The target was a eukaryotic DNA helicase Pif1-like 2B domain-containing protein.

Target sequence: MPGNETVYKAVDMIMSEDPQDQLTFPEEFLNSLTPTGLPPYELKLKIGCIIMLLRNLAPSKGLCNGTRLIITKLQQNIIQAKSIDGTKTFLIPRIPLIPSQTNMPFKFKRLQFPIRFAFSMTINKSQGQTF

Starting minibinder sequence: QNFFMSDEDLRLAIRAMVEQGLLKEDDDENGEYYKLLKEVVGEKGVKKLKKMVENIDKMSKKELQKLYDQITDALDKIDKIRKANQ

Structure prediction before any mutation:
């Protein structure tokens, strides 16, 4: 049904040659991590949502880190989105994402769409401050 | 990589990355992105990627997974080079 939420779970995988690390840091633990710059393990998306791209996919076409897009179609491993002005259509695949900063003794990779929900601050505080 | 995607999902993901940017620019383009791709995989590597994508519908799952891994690795390397140049 149009407008219904689609939930996209990532696939997380430890990047360690030490087999003990897999026992110490199981997938369920990795799923709970929220590293800066990575999408969450669970993305809850609807058609019409405004999202922000977290990686460069096609910079020459304007599909860059920080680009805002509007979701138009949700498939299992592809999201279709359009530019805010509606003139361009893009496909966003899942890609492997590795946190650039971590305080942990290991690295892991998250296979997920490189996007997040776009945040807006204009509704509450900005209107109040103007008056 | 040990995660699972179907043959169809791999084809869609590969085409999305390639057709939107990675291999989609003019030959005489001064575009930074295509230059960086050639730097990362070489002229032969670019030709190989183009040929593999042209034959994507005939690839086995193992071949598709390998191509997907090559493309995503190239994207990661390009991103690292761009960050180093900023």
């Amino acid at each position: 049904m149009p407008g219904n939420e689609t939930v996209y779970k990532a696939v997380d995988m430890i990047m360690s040659e030490d087999p003990q690390d897999q026992l110490t840091f199981p997938e369920e633990f990795l799923n709970s991590l929220t590293p800066t710059g990575l999408p969450p393990y669970e993305l809850k998306l609807k058609i019409g949502c405004i999202i922000m791209l977290l990686r460069n996919l096609a910079p020459s076409k304007g599909l860059c880190n920080g680009t805002r897009l509007i979701i138009t179609k949700l498939q299992q491993n592809i999201i279709q989105a359009k530019s805010i002005d509606g003139t361009k259509t893009f496909l966003i695949p899942r890609i492997p994402l590795i946190p650039s900063q971590t305080n942990m003794p290991f690295k892991f990779k998250r296979l997920q769409f490189p996007i997040r929900f776009a945040f807006s601050m204009t509704i509450n505080k900005s209107q109040g401050q103007t008056f | 990589q040990n995660f699972f995607m179907s043959d169809e999902d791999l084809r869609l993901a590969i085409r999305a990355m390639v057709e939107q940017g990675l291999l989609k620019e003019d030959d005489d383009e001064n575009g930074e992105y295509y230059k960086l791709l050639k730097e990362v995989v070489g002229e032969k590597g670019v030709k190989k990627l183009k040929k593999m994508v042209e034959n994507i519908d005939k690839m086995s799952k193992k071949e598709l997974q390998k191509l997907y891994d090559q493309i995503t690795d190239a994207l990661d390397k390009i991103d690292k080079i761009r960050k180093a140049n900023q």

Every structure and binding outcome described here came from computation, not experiment.

## Mutant 1

The binder swaps were p.Asn2Val, p.Gln20Asn and p.Arg82Lys. Gln20 had rested against target Phe90 and Leu91, hydrogen-bonding to the latter's backbone; the other two made only glancing contacts. Computed binding fell sharply, and no reliable complex emerged. Asparagine, one methylene shorter than glutamine, may have fallen short of that backbone.

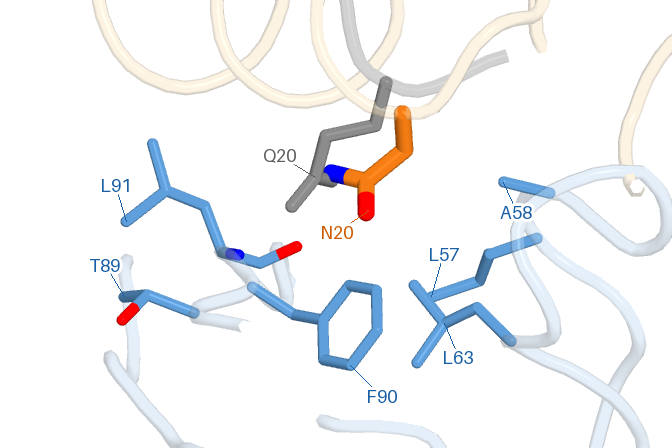
The p.Gln20Asn swap is overlaid on the parent pose near target Phe90 and Leu91 (old side chain gray, new orange, target blue). Only one of the repeated predictions is pictured each time, with dashes for its possible hydrogen bonds; some don't hold up in repeat predictions, and the text doesn't count them.

## Mutant 2

This mutant combined p.Ala13Tyr and p.Thr72Tyr. Ala13 had grazed target Ile78 and Pro93, while Thr72 had contacted target Pro96. The modelled interaction weakened, leaving the binder's placement uncertain. Either ring may have been too bulky for its site.

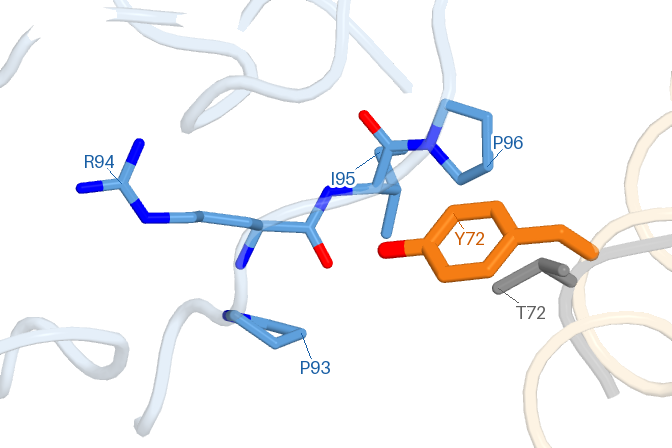
The p.Thr72Tyr swap is overlaid on the parent pose beside target Pro93 through Pro96.

## Mutant 3

The swaps p.Gln1Met, p.Asn2His and p.Ala13Glu replaced two residues brushing target Met13 and the alanine near target Ile78 and Pro93. They were computed to be highly unfavorable, with no dependable pose. Placing glutamate against nonpolar residues was one plausible cost.

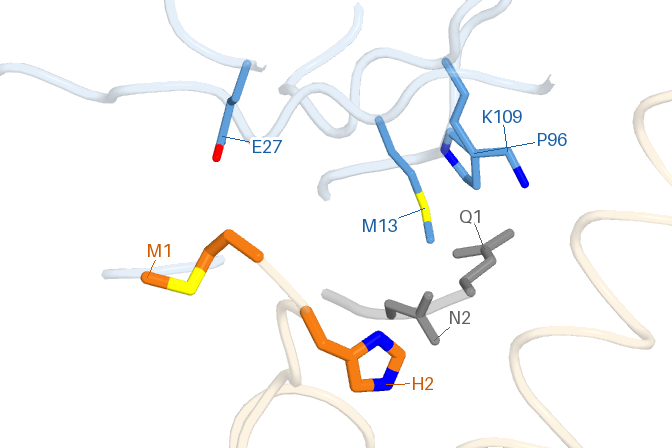
The p.Gln1Met and p.Asn2His swaps are overlaid on the parent pose near target Met13.

## Mutant 4

In the first helix, p.Asp9Met replaced an aspartate hydrogen-bonded to target Asn77. Computed binding dropped steeply. The binder could not be placed reliably, probably because methionine could not reproduce that polar contact.

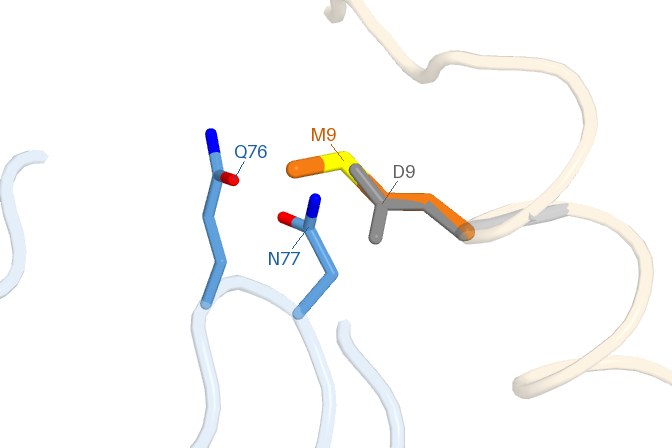
The p.Asp9Met swap is overlaid on the parent pose near target Gln76 and Asn77.

## Mutant 5

In the fourth helix, p.Arg82Met replaced an arginine that skimmed target Asn56 and Pro59. The modelled interaction became much stronger, and this mutant became the parent sequence. Met82 settled against target Asn56, and binder Tyr33 gained contact with target Leu57. An uncharged side chain may have better suited this target loop, which carries the positive Arg55.

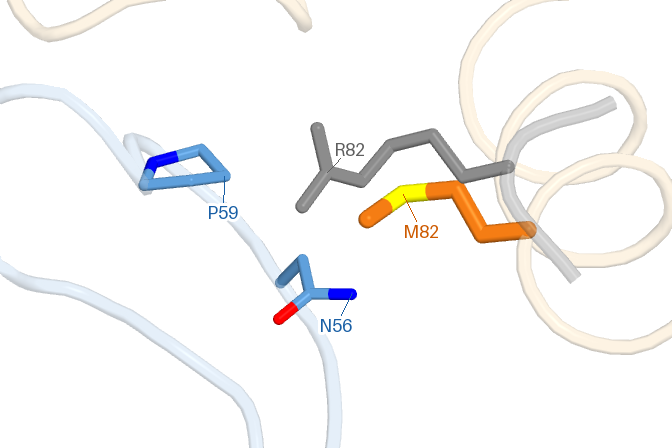
The p.Arg82Met swap is shown with target Asn56 and Pro59.

## Mutant 6

The swaps were p.Asn30Tyr, at a loop position without steady contacts, and p.Asp76His, at a position grazing target Arg55. Computed binding barely moved, and neither was kept. Tyr30 met target Ser60 and His76 met target Ile98, but binder Tyr33 lost target Leu57, possibly offsetting those gains.

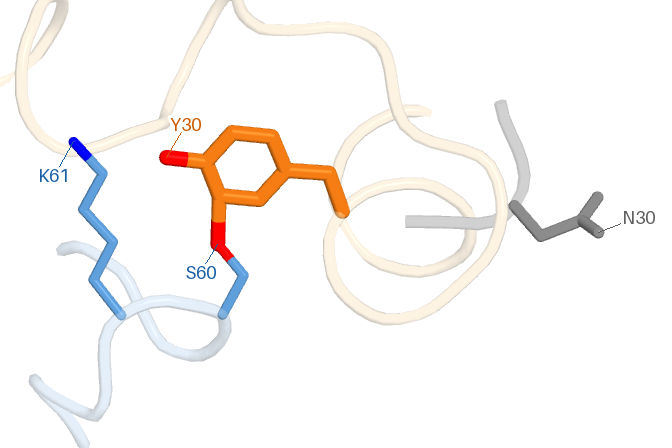
The p.Asn30Tyr swap appears near target Ser60 and Lys61, with the parent overlaid on the mutant pose.

## Mutant 7

This mutant paired p.Met17Leu with p.Tyr33Phe. Met17 had contacted target Pro93; Tyr33 had lain against target Leu57 and Pro59 and hydrogen-bonded to the target Asn56 backbone. Computed binding went up, and both swaps entered the parent sequence.

Leu17 reached target Ile95 as well as Pro93, against which binder Ala13 also settled. Phe33 lacked the hydrogen bond but contacted target Asn56, Leu57 and Pro59. Improved nonpolar packing was a likely reason, although neither swap was tested alone.

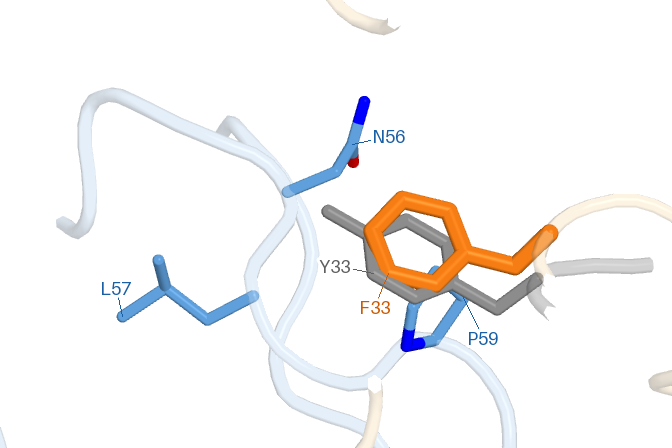
The p.Tyr33Phe swap is shown with target Asn56, Leu57 and Pro59.

## Mutant 8

The swaps were p.Met5Phe, p.Leu12Lys and p.Glu43Lys. Met5 had touched target Asn77 and Leu12 target Ile78, while Glu43 had no steady partner. The set was computed to be neutral and was dropped. Phe5 additionally reached target Arg94 and Leu111, and Lys12 retained target Ile78, presumably through its methylenes. Binder Lys24 stopped packing against target Lys61.

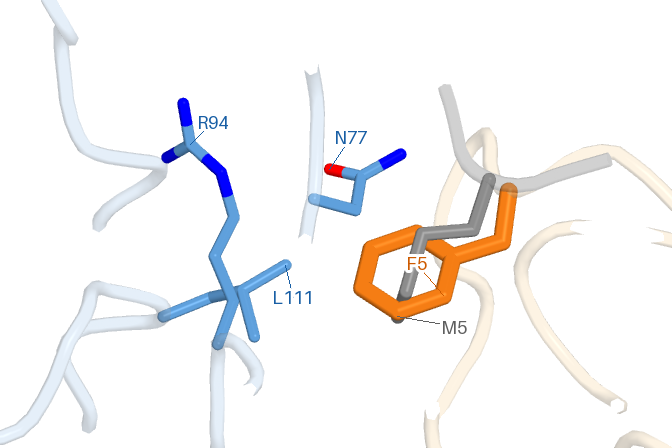
The p.Met5Phe swap is shown with target Asn77, Arg94 and Leu111.

## Mutant 9

Here p.Met5Phe, beside target Asn77, accompanied p.Leu75Tyr and p.Lys83Glu. Leu75 had brushed target Asn56 and Leu57, and Lys83 had hydrogen-bonded to target Ser100. Computed binding stayed level, so the parent sequence remained. Phe5 added target Arg94, Tyr75 contacted target Leu57 and hydrogen-bonded to its backbone, and Glu83 preserved the serine bond. These contacts did not explain the absence of a gain.

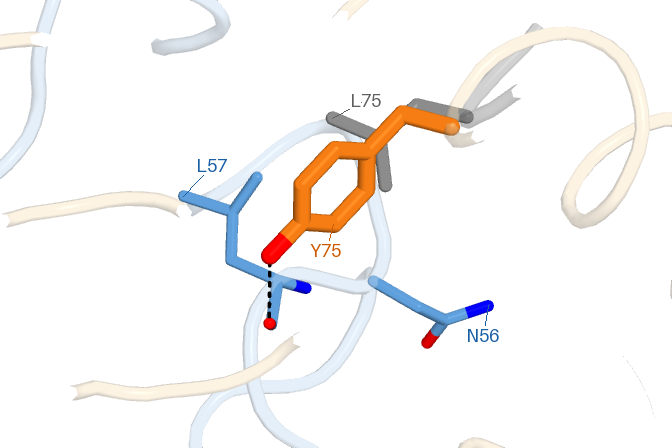
The p.Leu75Tyr swap is shown with target Asn56 and Leu57.

## Mutant 10

The single swap p.Leu12Gln altered a residue lying against target Ile78. It was expected neither to help nor to hurt, and was not retained. Gln12 maintained the contact, suggesting that this position did not require a fully nonpolar side chain.

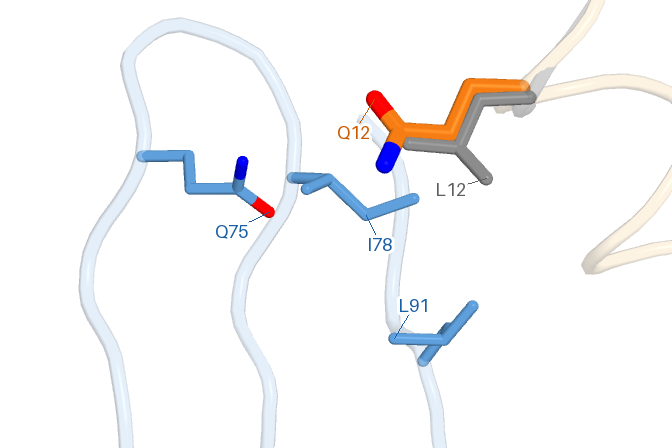
The p.Leu12Gln swap is shown with target Gln75, Ile78 and Leu91.

## Mutant 11

The swaps were p.Met5Val and p.Phe33His. Met5 had contacted target Asn77, and Phe33 target Asn56, Leu57 and Pro59. The modelled interaction became far weaker.

Val5 had no stable contact, while His33 touched target Ala58 and Pro59 and hydrogen-bonded to the target Leu57 backbone. Among other shifts, binder Asp79 traded its salt bridge with target Arg55 for a hydrogen bond to target Asn56. Lost packing and charge pairing probably outweighed the new bonds.

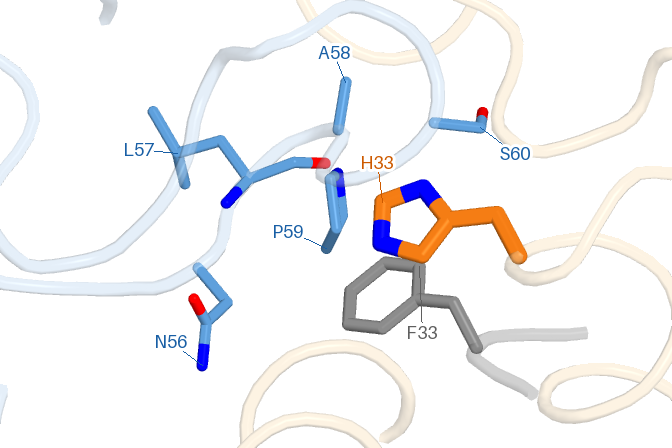
The p.Phe33His swap is shown with target Asn56 through Ser60.

## Mutant 12

This mutant carried p.Glu19Gln and p.Asn30Asp. Glu19 had scarcely reached target Lys61, and Asn30 had no lasting contact. Computed binding was essentially unchanged, and neither swap was kept. Both replacements remained peripheral, which probably explained the tolerance.

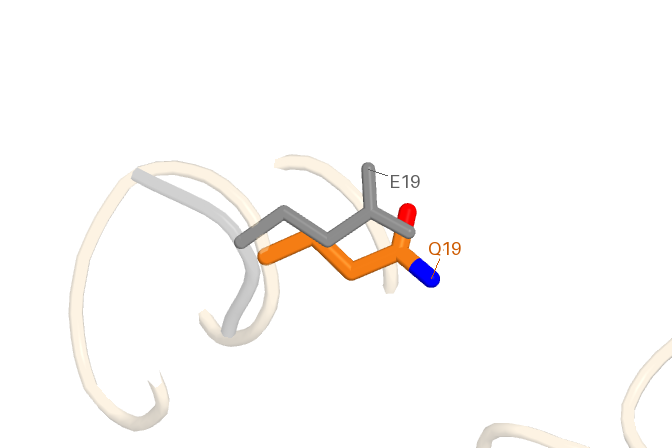
The p.Glu19Gln swap is shown with no target residue close enough to draw.

## Mutant 13

The swap p.Phe4Tyr altered a loop residue with a backbone hydrogen bond to target Asn77. The modelled interaction held steady, and the parent sequence stood. Tyr4 lost that bond but met target Val11, perhaps an even trade.

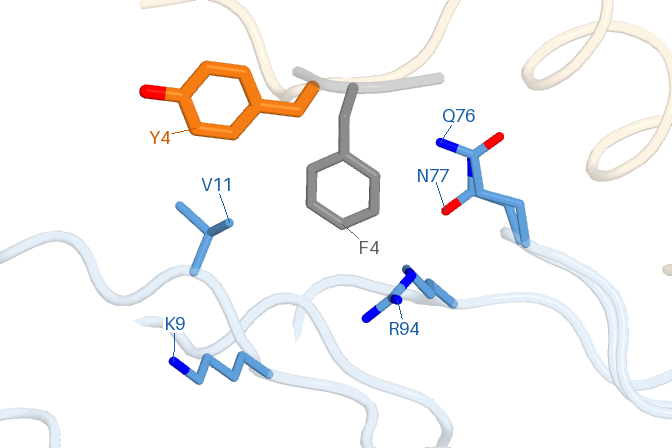
The p.Phe4Tyr swap is shown with target Val11, Asn77 and their neighbors.

## Mutant 14

The swaps were p.Phe4Ile, p.Leu17Ala and p.Tyr68Phe. Phe4 had made its backbone bond to target Asn77, and Leu17 had covered target Pro93 and Ile95. Tyr68 had touched target Pro96 and hydrogen-bonded to the target Arg94 backbone. The combination was expected to hurt greatly, and gave no trustworthy pose. Shortening Leu17 and removing the Tyr68 hydroxyl were both plausible causes.

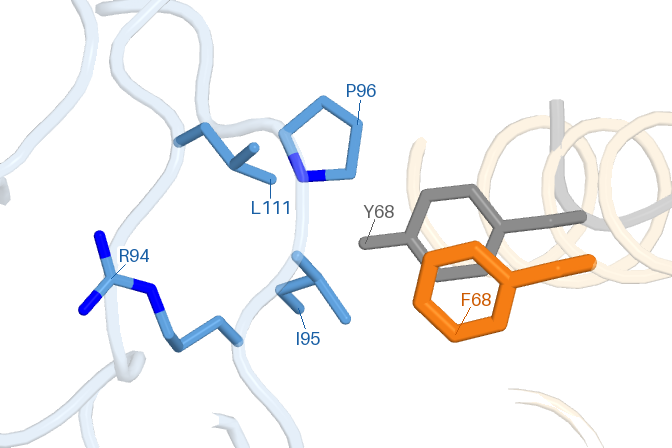
The p.Tyr68Phe swap is overlaid on the parent pose near target Arg94, Ile95, Pro96 and Leu111.

## Mutant 15

This mutant joined p.Leu12Met and p.Ala16Phe. Leu12 had contacted target Ile78, and Ala16 target Leu91 and Pro93. Computed binding went down markedly. Met12 kept its contact, whereas Phe16 left the proline and lay against target Leu63, Phe90 and Leu91. Since binder position 12 had tolerated other flexible residues, crowding by Phe16 seemed the likelier cause.

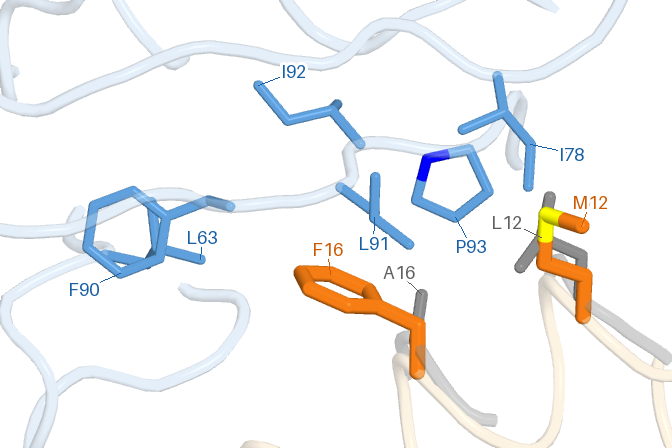
The p.Ala16Phe and p.Leu12Met swaps are shown with target Leu63, Ile78 and Phe90 through Pro93.

## Mutant 16

The swaps were p.Leu12Phe, p.Gly21Leu and p.Lys83Glu. Leu12 had touched target Ile78, Gly21 had grazed target Leu57 and Ala58, and Lys83 had bonded to target Ser100. The set was computed to be strongly unfavorable.

Phe12 kept its partner, Leu21 only brushed target Leu57, and Glu83 instead hydrogen-bonded to target Asn56 and Asn65. Binder Ala16 and Phe33 lost target Leu91 and Asn56, respectively. Added bulk on the first helix may have shifted the binder.

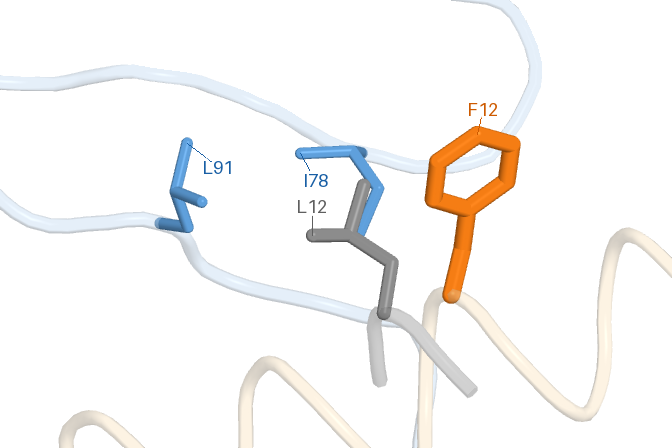
The p.Leu12Phe swap is shown with target Ile78 and Leu91.

## Mutant 17

This mutant combined p.Lys24Pro, p.Glu54Lys and p.Leu75Tyr. Lys24 had lain against the like-charged target Lys61, Glu54 had no steady contact, and Leu75 had skimmed target Asn56 and Leu57. The modelled interaction strengthened, and all three swaps were kept.

Pro24 still touched target Lys61, which now formed a salt bridge with binder Asp26. Binder Lys54 remained unengaged, and Tyr75 contacted target Leu57 and hydrogen-bonded to its backbone. Because the same tyrosine contacts had appeared in the neutral mutant 9, relief of charge repulsion was a plausible explanation, though it was not isolated.

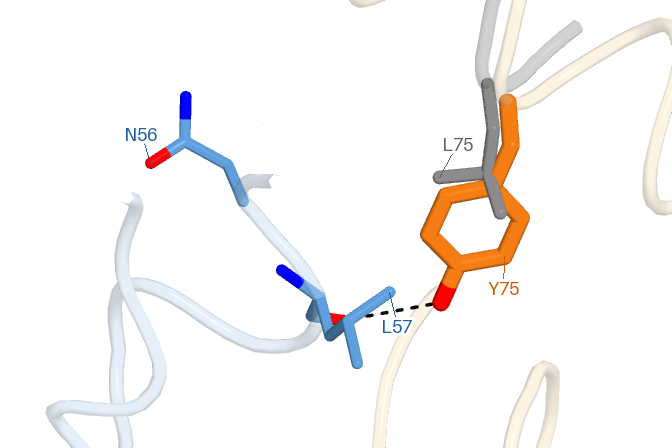
The p.Leu75Tyr swap is shown with target Asn56 and Leu57.

## What the predictions favored

Mutant 17 was the overall best, with far stronger predicted binding than the starting design and a confidently modelled interface. It carried p.Met17Leu, p.Lys24Pro, p.Tyr33Phe, p.Glu54Lys, p.Leu75Tyr and p.Arg82Met.

Final sequence: QNFFMSDEDLRLAIRALVEQGLLPEDDDENGEFYKLLKEVVGEKGVKKLKKMVKNIDKMSKKELQKLYDQITDAYDKIDKIMKANQ

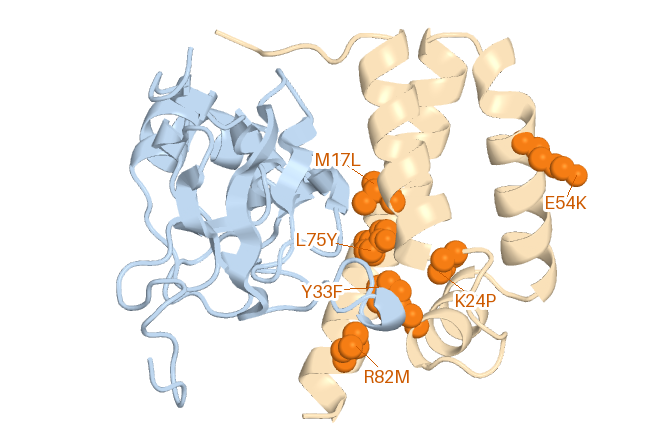
The final complex shows the target in pale blue, the binder in pale orange and the swapped side chains as orange spheres.

The predictions favored nonpolar packing against target Leu91, Pro93, Ile95 and Pro96, using small binder residues at 13, 16 and 72 and leucine at 17. Along the target loop around Asn56, they favored binder Met82, the only gain traced to a single swap, with Phe33 and an Asp79 salt bridge to target Arg55. Near target Lys61, the best design placed an uncharged residue at 24 and an acidic one at 26.

The favored polar contacts joined binder Asp9 to target Asn77, and binder Gln20 and Tyr68 to the backbone of target Leu91 and Arg94; only Asp9 was tested alone. Binder position 12 tolerated flexible polar side chains. The predictions argued against losing Asp9 and, less certainly because the swaps were combined, against bulk at 13, 16, 21 or 72, shorter side chains at 5, 17 or 20, histidine at 33 and removal of the Tyr68 hydroxyl.